Substitutions in a minibinder against a DUF6908 domain-containing protein

The target, a DUF6908 domain-containing protein from Sphingobacteriaceae, had the sequence: MKSLNENSTAIFCCLIKMMAGSEHLEIANEPFPPLTIEKVGEGVKTPMGAACVYSLGHYNRQLGELMLEKEMWFLILDNRSGSPIDFEKADVFPCMFQQTNFDIIQESIEFKNGIMGNVDTELQEEHVYLATLWLCDIEQQSFLRW

The starting design, a 68-residue minibinder, had the sequence: MISLKELFEISQEFRRKYPESRAVRRIRFLLRVYYPDFGSVEFLEEIINASSPEELFEIFEEYREKFA

Predicted complex (target, then binder):
């Protein structure tokens, strides 16, 4: 399993802290597309324990329709309290990447029946690299509130 | 394991509780994690708009016939 580096993890955890206990947050930051972070599920069984999944996405409006530009799912160890956890020590693993201009969805982690299966570590490393670039852009474009 | 009836019931709860875009994202999570064969974008809209567990079953059977 390939996790985000320390800097990317800090940026991602900042986004989660900005959710302030909500399971969904949309961040408007003109002229950039709005950024969405959402806890989309929980209770996924992994060798490291129960995990939840967060979605990070950019959406754009094209021809009057809201369109998904790109989205990545991240697997994180579950905090069942629903309270903020110490995300400074969290391990964040990309597990899916999708772009609207392609019919291709790239899944680096297989799931079946709520259980984590095989991991494509080379694809996951590519997604870690993409996430590093994307999270750096998110910080540079002033989406964060530290 | 989630049955198709359970999937439908949970999906209806999401659609009552959340705005459509959020409900869609959570239903997509359930499909990819529990029913990975049916998680394509093409099927997602049909599954979300199913009005009964029986309709959901028919959608799943249609998928098998289309791609068999």
């Amino acid at each position: 399993m390939k996790s985000l580096n320390e800097n990317s993890t800090a940026i991602f955890c900042c986004l989660i802290k900005m959710m302030a206990g909500s399971e969904h947050l949309e961040i408007a930051n003109e002229p950039f597309p709005p950024l969405t972070i959402e806890k989309v599920g929980e209770g996924v069984k992994t060798p490291m324990g129960a995990a939840c999944v967060y979605s990070l996405g950019h959406y754009n409006r094209q021809l009057g329709e809201l369109m998904l530009e790109k989205e990545m799912w991240f697997l994180i160890l579950d905090n069942r309290s629903g309270s903020p956890i110490d995300f400074e020590k969290a391990d964040v693993f990309p597990c899916m990447f999708q772009q609207t201009n392609f019919d291709i969805i790239q899944e680096s982690i297989e799931f079946k029946n709520g259980i984590m299966g095989n991991v494509d570590t080379e694809l996951q490393e590519e997604h870690v690299y993409l996430a590093t670039l994307w999270l750096c852009d998110i910080e540079q474009q002033s989406f964060l509130r530290w | 394991m989630i049955s198709l009836k359970e999937l439908f019931e949970i999906s209806q709860e999401f659609r009552r509780k959340y705005p459509e875009s959020r409900a869609v994202r959570r239903i997509r999570f359930l499909l990819r994690v529990y029913y990975p064969d049916f998680g394509s974008v093409e099927f997602l809209e049909e599954i979300i708009n199913a009005s009964s567990p029986e309709e959901l079953f028919e959608i799943f059977e249609e998928y098998r016939e289309k791609f068999a």

The site consisted mainly of β-strands, presenting nonpolar residues such as Val40, Val53, Trp73 and Phe111 alongside the acidic Glu38, Glu71 and Glu107. The starting binder met it chiefly through its second helix. All structures and effects on binding described here were computed, not measured in a laboratory. Each variant was compared with its parent, the best design up to that point.

Carrying R32F, the binder was predicted to bind better than its parent. Arg32, in the second helix, had lain against the target's Trp73 and Ile105 and formed a salt bridge with Glu107. Phe32 gave up the bridge and Ile105 but packed against Trp73, Cys95, Glu107 and Phe111, while binder Val33 gained contact with target Val44. A ring apparently suited this partly aromatic surface better than a charge did. The substitution was carried forward.

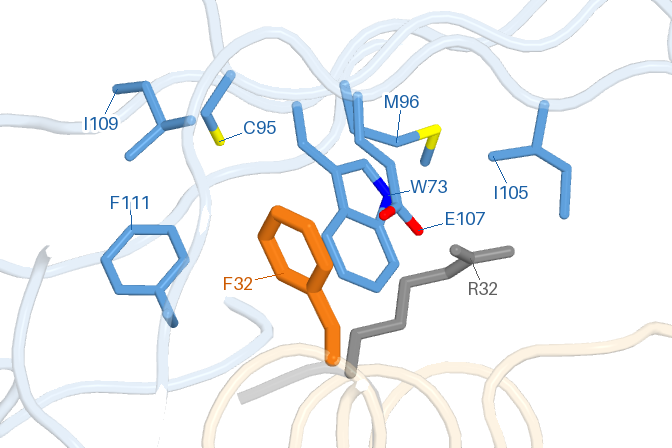
The R32F substitution near target Trp73, Cys95, Glu107 and Phe111, with the old side chain gray, the new one orange and target residues blue. Only one of the repeated predictions is pictured each time, with dashes for its possible hydrogen bonds; the description keeps to bonds found in a majority of the models.

In the R26N/V33Y variant, predicted recognition of the target was far poorer, and no reliable binding mode emerged. Arg26 had paired with the target's Glu23 and Glu38, and Val33 had fitted against Val44, Phe111 and Gly114. Asparagine cannot form salt bridges and tyrosine may have been too bulky, but the two effects could not be separated.

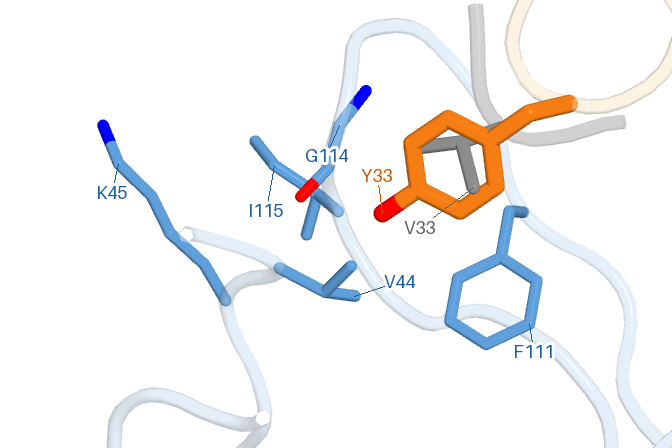
V33Y near target Val44, Phe111 and Gly114, with the variant laid onto the parent's pose.

One would expect the F32L variant to bind far more weakly than its parent. The model could not place it with confidence. Leucine is nonpolar but lacks the broad, flat face that Phe32 had offered to the target's Trp73 and Phe111, which suggested that hydrophobicity alone was insufficient.

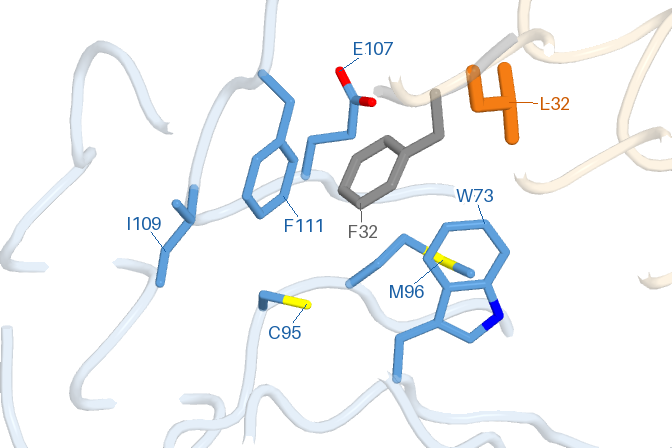
F32L beside target Trp73, Cys95 and Phe111.

Predicted affinity after F29H was greatly reduced, and the arrangement of the complex became uncertain. Phe29, in the second helix, had covered the target's Val40, Gly41, Val44, Val53 and Trp73. The smaller, polar histidine ring was probably a poor match for a patch with so few hydrogen-bonding partners.

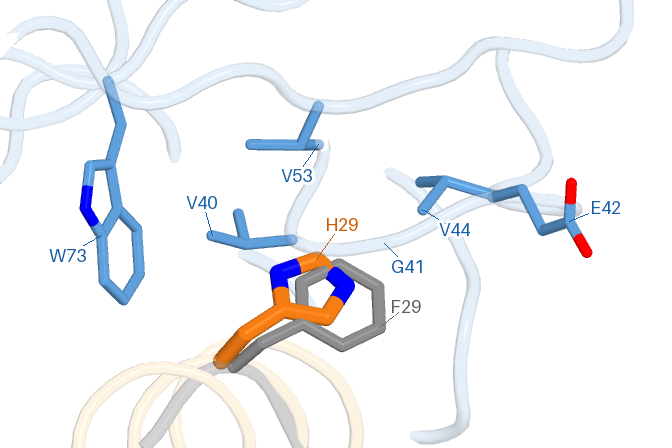
F29H among target Val40, Val44, Val53 and Trp73.

With F32Q, the binder was severely impaired in modelled binding and had no dependable pose. A flexible amide replaced the ring that had rested on the target's Trp73, Cys95 and Phe111. Like the original arginine and the leucine, glutamine fell short of phenylalanine, consistent with an aromatic preference.

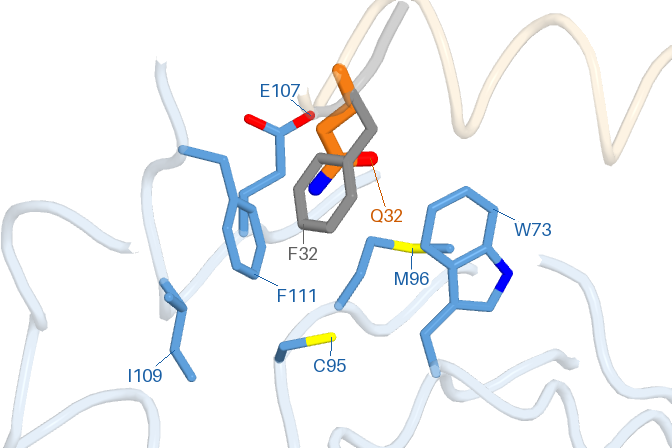
F32Q beside target Trp73, Cys95 and Phe111.

In the R28T variant, computed recognition was poorer, with no well-defined complex. Arg28, also in the second helix, had formed a salt bridge with the target's Glu71, hydrogen-bonded to Gln98 and lain along Trp73. Threonine, being short and neutral, was unlikely to reproduce these interactions, and its branching is also unfavorable in helices.

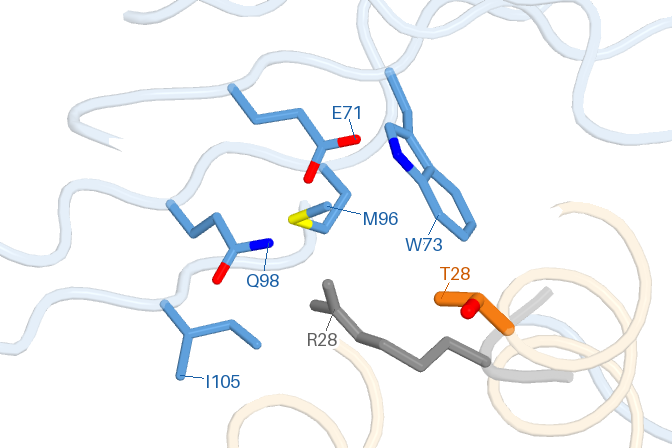
R28T near target Glu71, Trp73 and Gln98.

The R22Q/P36G variant was expected to bind more tightly than its parent. Gln22 retained the packing of Arg22 against the target's His24 and Glu38 without its salt bridge. Position 36, in the loop after the second helix, went from grazing Phe111 and Lys112 to grazing only Phe111. Binder Arg25, Arg26 and Phe32 gained packing with target Glu71, Glu38 and Met96, respectively. Less crowding of positive charges or a more flexible loop may have helped, but neither substitution was tested alone. Both were kept.

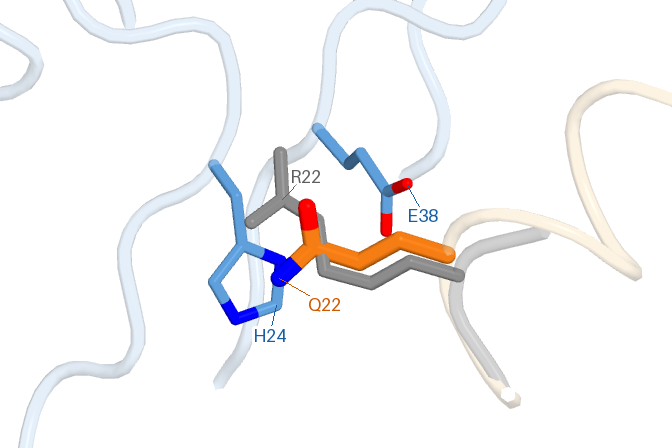
R22Q next to target His24 and Glu38.

Predicted affinity after R28T, now made in the new parent, was sharply reduced. Arg28 had still engaged the target's Glu71, Trp73 and Gln98, and without it the binder again could not be reliably positioned. The agreement between two backgrounds supported a role for a long, basic side chain here.

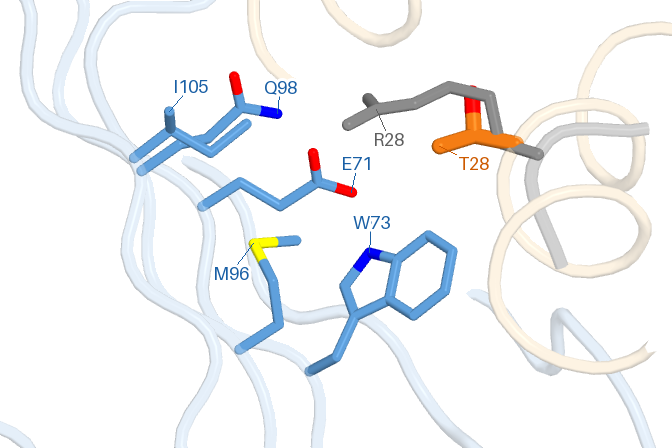
R28T in the new parent, near target Glu71, Trp73 and Gln98.

Carrying M1H, R25N and R26Y, the binder was impaired in predicted binding. His1 lost the N-terminal contact with the target's Asn113. Asn25 still touched Val40 but had a hydrogen bond to Glu38 in place of salt bridges to Glu38 and Glu71. Tyr26 only brushed Val40, whereas Arg26 had bridged to Glu23 and Glu38 and bonded to the Lys39 backbone. Binder Tyr18 also lost its hydrogen bond to Glu23. Removing two positive charges from an acidic region was a plausible cause, although no substitution was isolated.

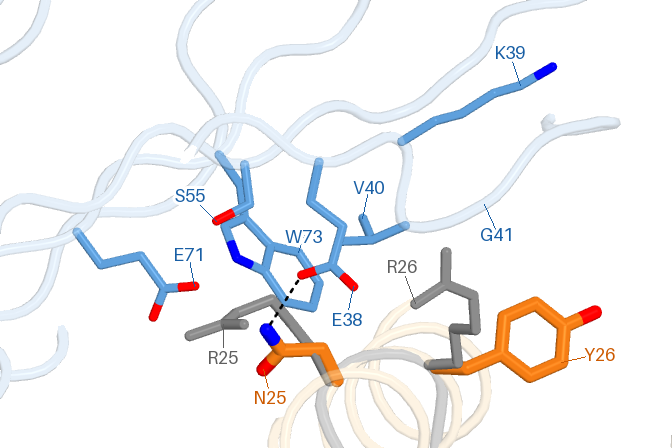
R25N and R26Y near target Glu38, Lys39, Val40 and Glu71.

In the Y34L/V41L variant, modelled recognition was poorer. Leu34, near the end of the second helix, kept its packing and backbone hydrogen bond with the target's Asn113 but lost Gly114. Position 41, in the third helix, barely reached the target with either residue. Binder Arg25, Phe32 and Val33 lost packing with target Glu71, Met96 and Val44, respectively, suggesting a looser fit that could not be assigned to either substitution.

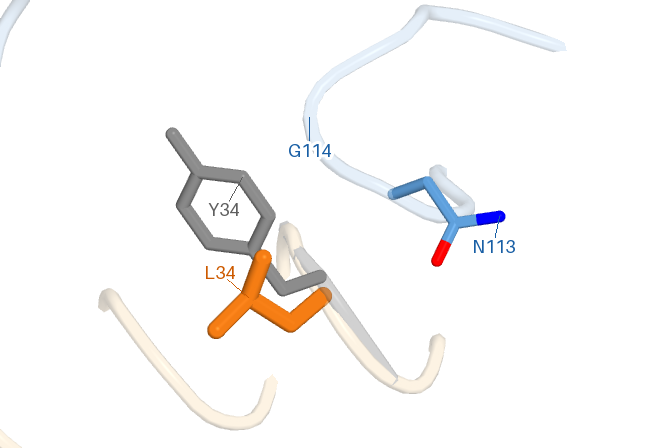
Y34L beside target Asn113 and Gly114.

One would expect the F29R/Y34T variant to bind much more weakly than its parent. No trustworthy pose was obtained. Arginine would bring a charge into the target's valine-rich patch, a likely penalty, although threonine might also have disturbed the contacts of Tyr34 with Asn113 and Gly114.

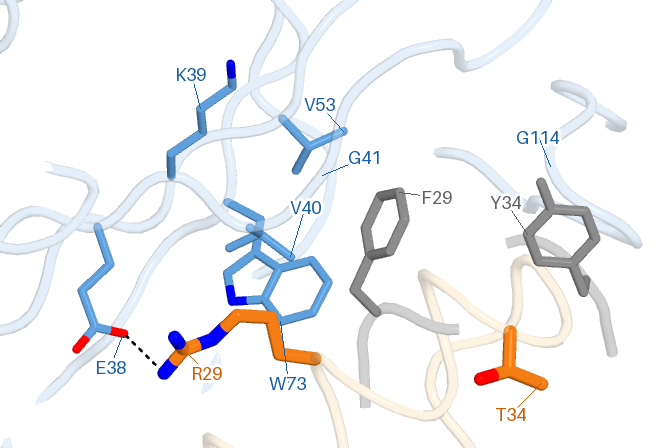
F29R and Y34T with target Val40, Val53, Trp73 and Gly114.

Computed affinity after Q22H was reduced. His22 kept the contacts of Gln22 with the target's His24 and Glu38, and added packing with Glu23 and a hydrogen bond to Glu38. Binder Arg25 gained packing with Glu38, but Arg26 lost both its packing and its salt bridge there. Histidine thus seemed to compete with Arg26 for the glutamate, so that its extra contacts came at the cost of a more useful one.

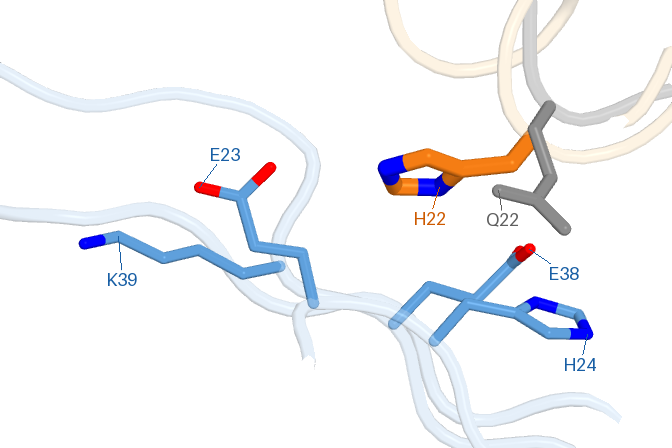
Q22H near target Glu23, His24 and Glu38.

Bearing Q22N, F29Y and D37L, the binder was strongly impaired in predicted binding, and its placement was unresolved. Asparagine shortened the side chain facing the target's His24, and tyrosine added a hydroxyl at the nonpolar patch around Val53. Leucine removed a loop aspartate that had sat close to the like-charged Glu107, but any relief of repulsion was evidently not enough. The individual contributions remained unknown.

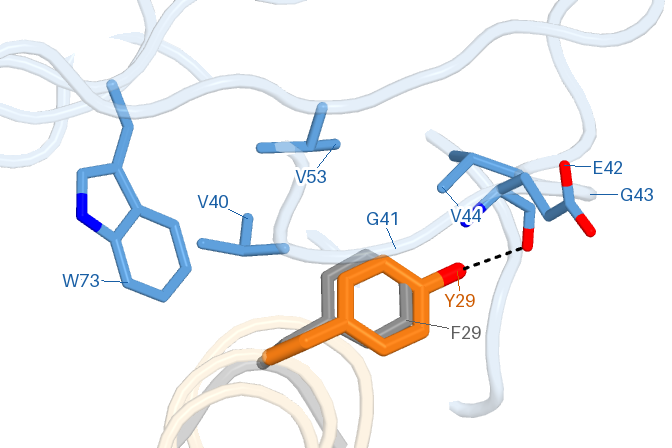
F29Y among target Val40, Val44, Val53 and Trp73.

In the M1P/Y34N/I48F variant, predicted recognition was better. Pro1 packed against the target's Asn113 as methionine had. Asn34 lost the packing with Asn113 and Gly114 but kept the backbone hydrogen bond. In the third helix, Ile48 had made no consistent contact, whereas Phe48 reached Trp73, Met96 and Ile105. Binder Asp37 gained packing with Glu110 and a backbone hydrogen bond to Phe111, while Gln22 left Glu38 and Arg25 traded its Glu71 contacts for packing on Glu38. Wider nonpolar coverage was a reasonable explanation, but credit could not be divided. All three substitutions were carried forward.

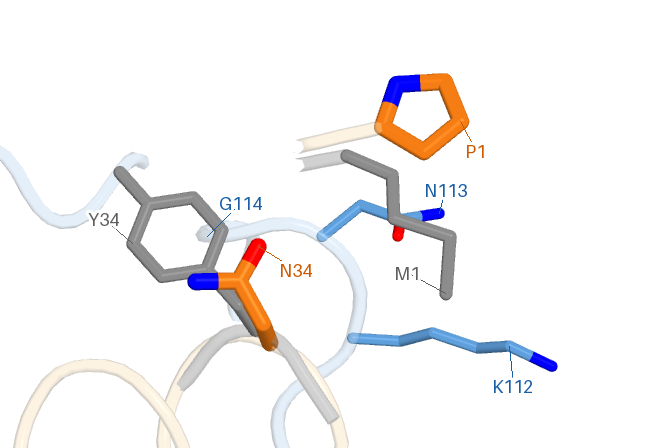
Y34N and M1P near target Lys112, Asn113 and Gly114.

The P1H/Y18R variant would be expected to bind far more weakly than its parent, and it yielded no credible complex. Pro1 had touched the target's Asn113, and the loop residue Tyr18 had packed against and hydrogen-bonded to Glu23. Arginine might have paired with that glutamate, so these contacts did not readily explain so large a loss.

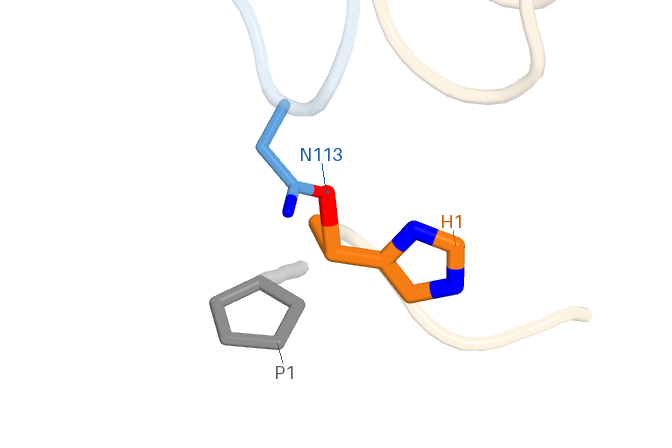
P1H next to target Asn113.

Modelled affinity after Y35L was greatly reduced, although both residues, at the end of the second helix, only skimmed the target's Phe111. Binder Val33 lost contact with Gly114, and Asp37 lost its Glu110 packing and backbone bond to Phe111. Regained contacts of Gln22 with Glu38 and Arg25 with Glu71, and a new one between binder Phe38 and Ile105, did not compensate. Tyr35 may have supported the neighboring loop rather than binding directly.

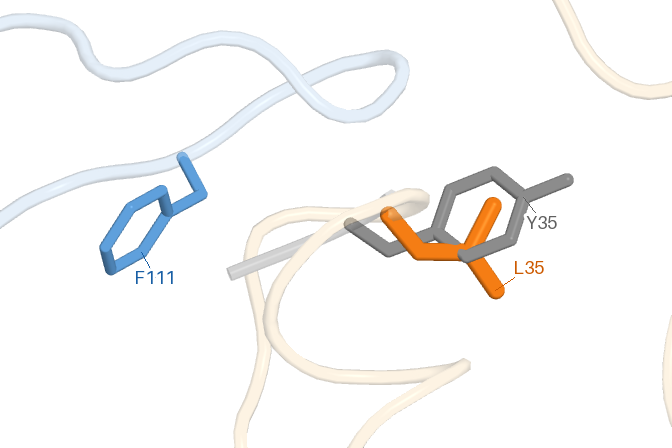
Y35L beside target Phe111.

The best design overall combined M1P, R22Q, R32F, Y34N, P36G and I48F. It had a confidently modelled interface and was predicted to bind far better than the starting design. Its sequence was: PISLKELFEISQEFRRKYPESQAVRRIRFLLFVNYGDFGSVEFLEEIFNASSPEELFEIFEEYREKFA

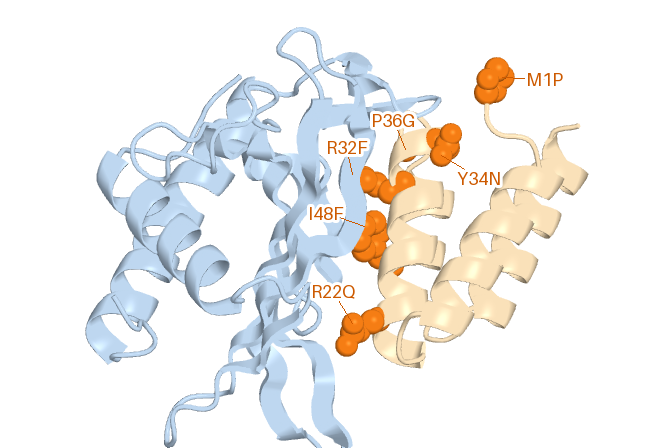
The final complex, with the target pale blue, the binder pale orange and side chains that differ from the start shown as orange spheres.

For this target, the predictions favored an aromatic center around its Trp73, with binder Phe29 covering the valine-rich patch and Phe32 reaching Phe111. Phe48 extended this cluster to Met96 and Ile105, although it was never tested alone. On the polar flank, they favored arginines at 25 and 26 facing Glu38 and Glu23, on evidence from combined substitutions, and glutamine over histidine at 22. Arginine was preferred to threonine at 28, though in the final model it only packed on Trp73. Binder residues 33, 34, 36 and 37 formed backbone hydrogen bonds along the target's Phe111 to Gly114 segment, with the compact Val33 and the loop residue Phe38 adding packing and Tyr35 apparently providing support. The predictions disfavored polar replacements for Phe29, nonaromatic residues at 32, loss of the arginines at 25, 26 and 28, and changes that displaced Arg26 from Glu38 or pulled the binder's loop away from Phe111.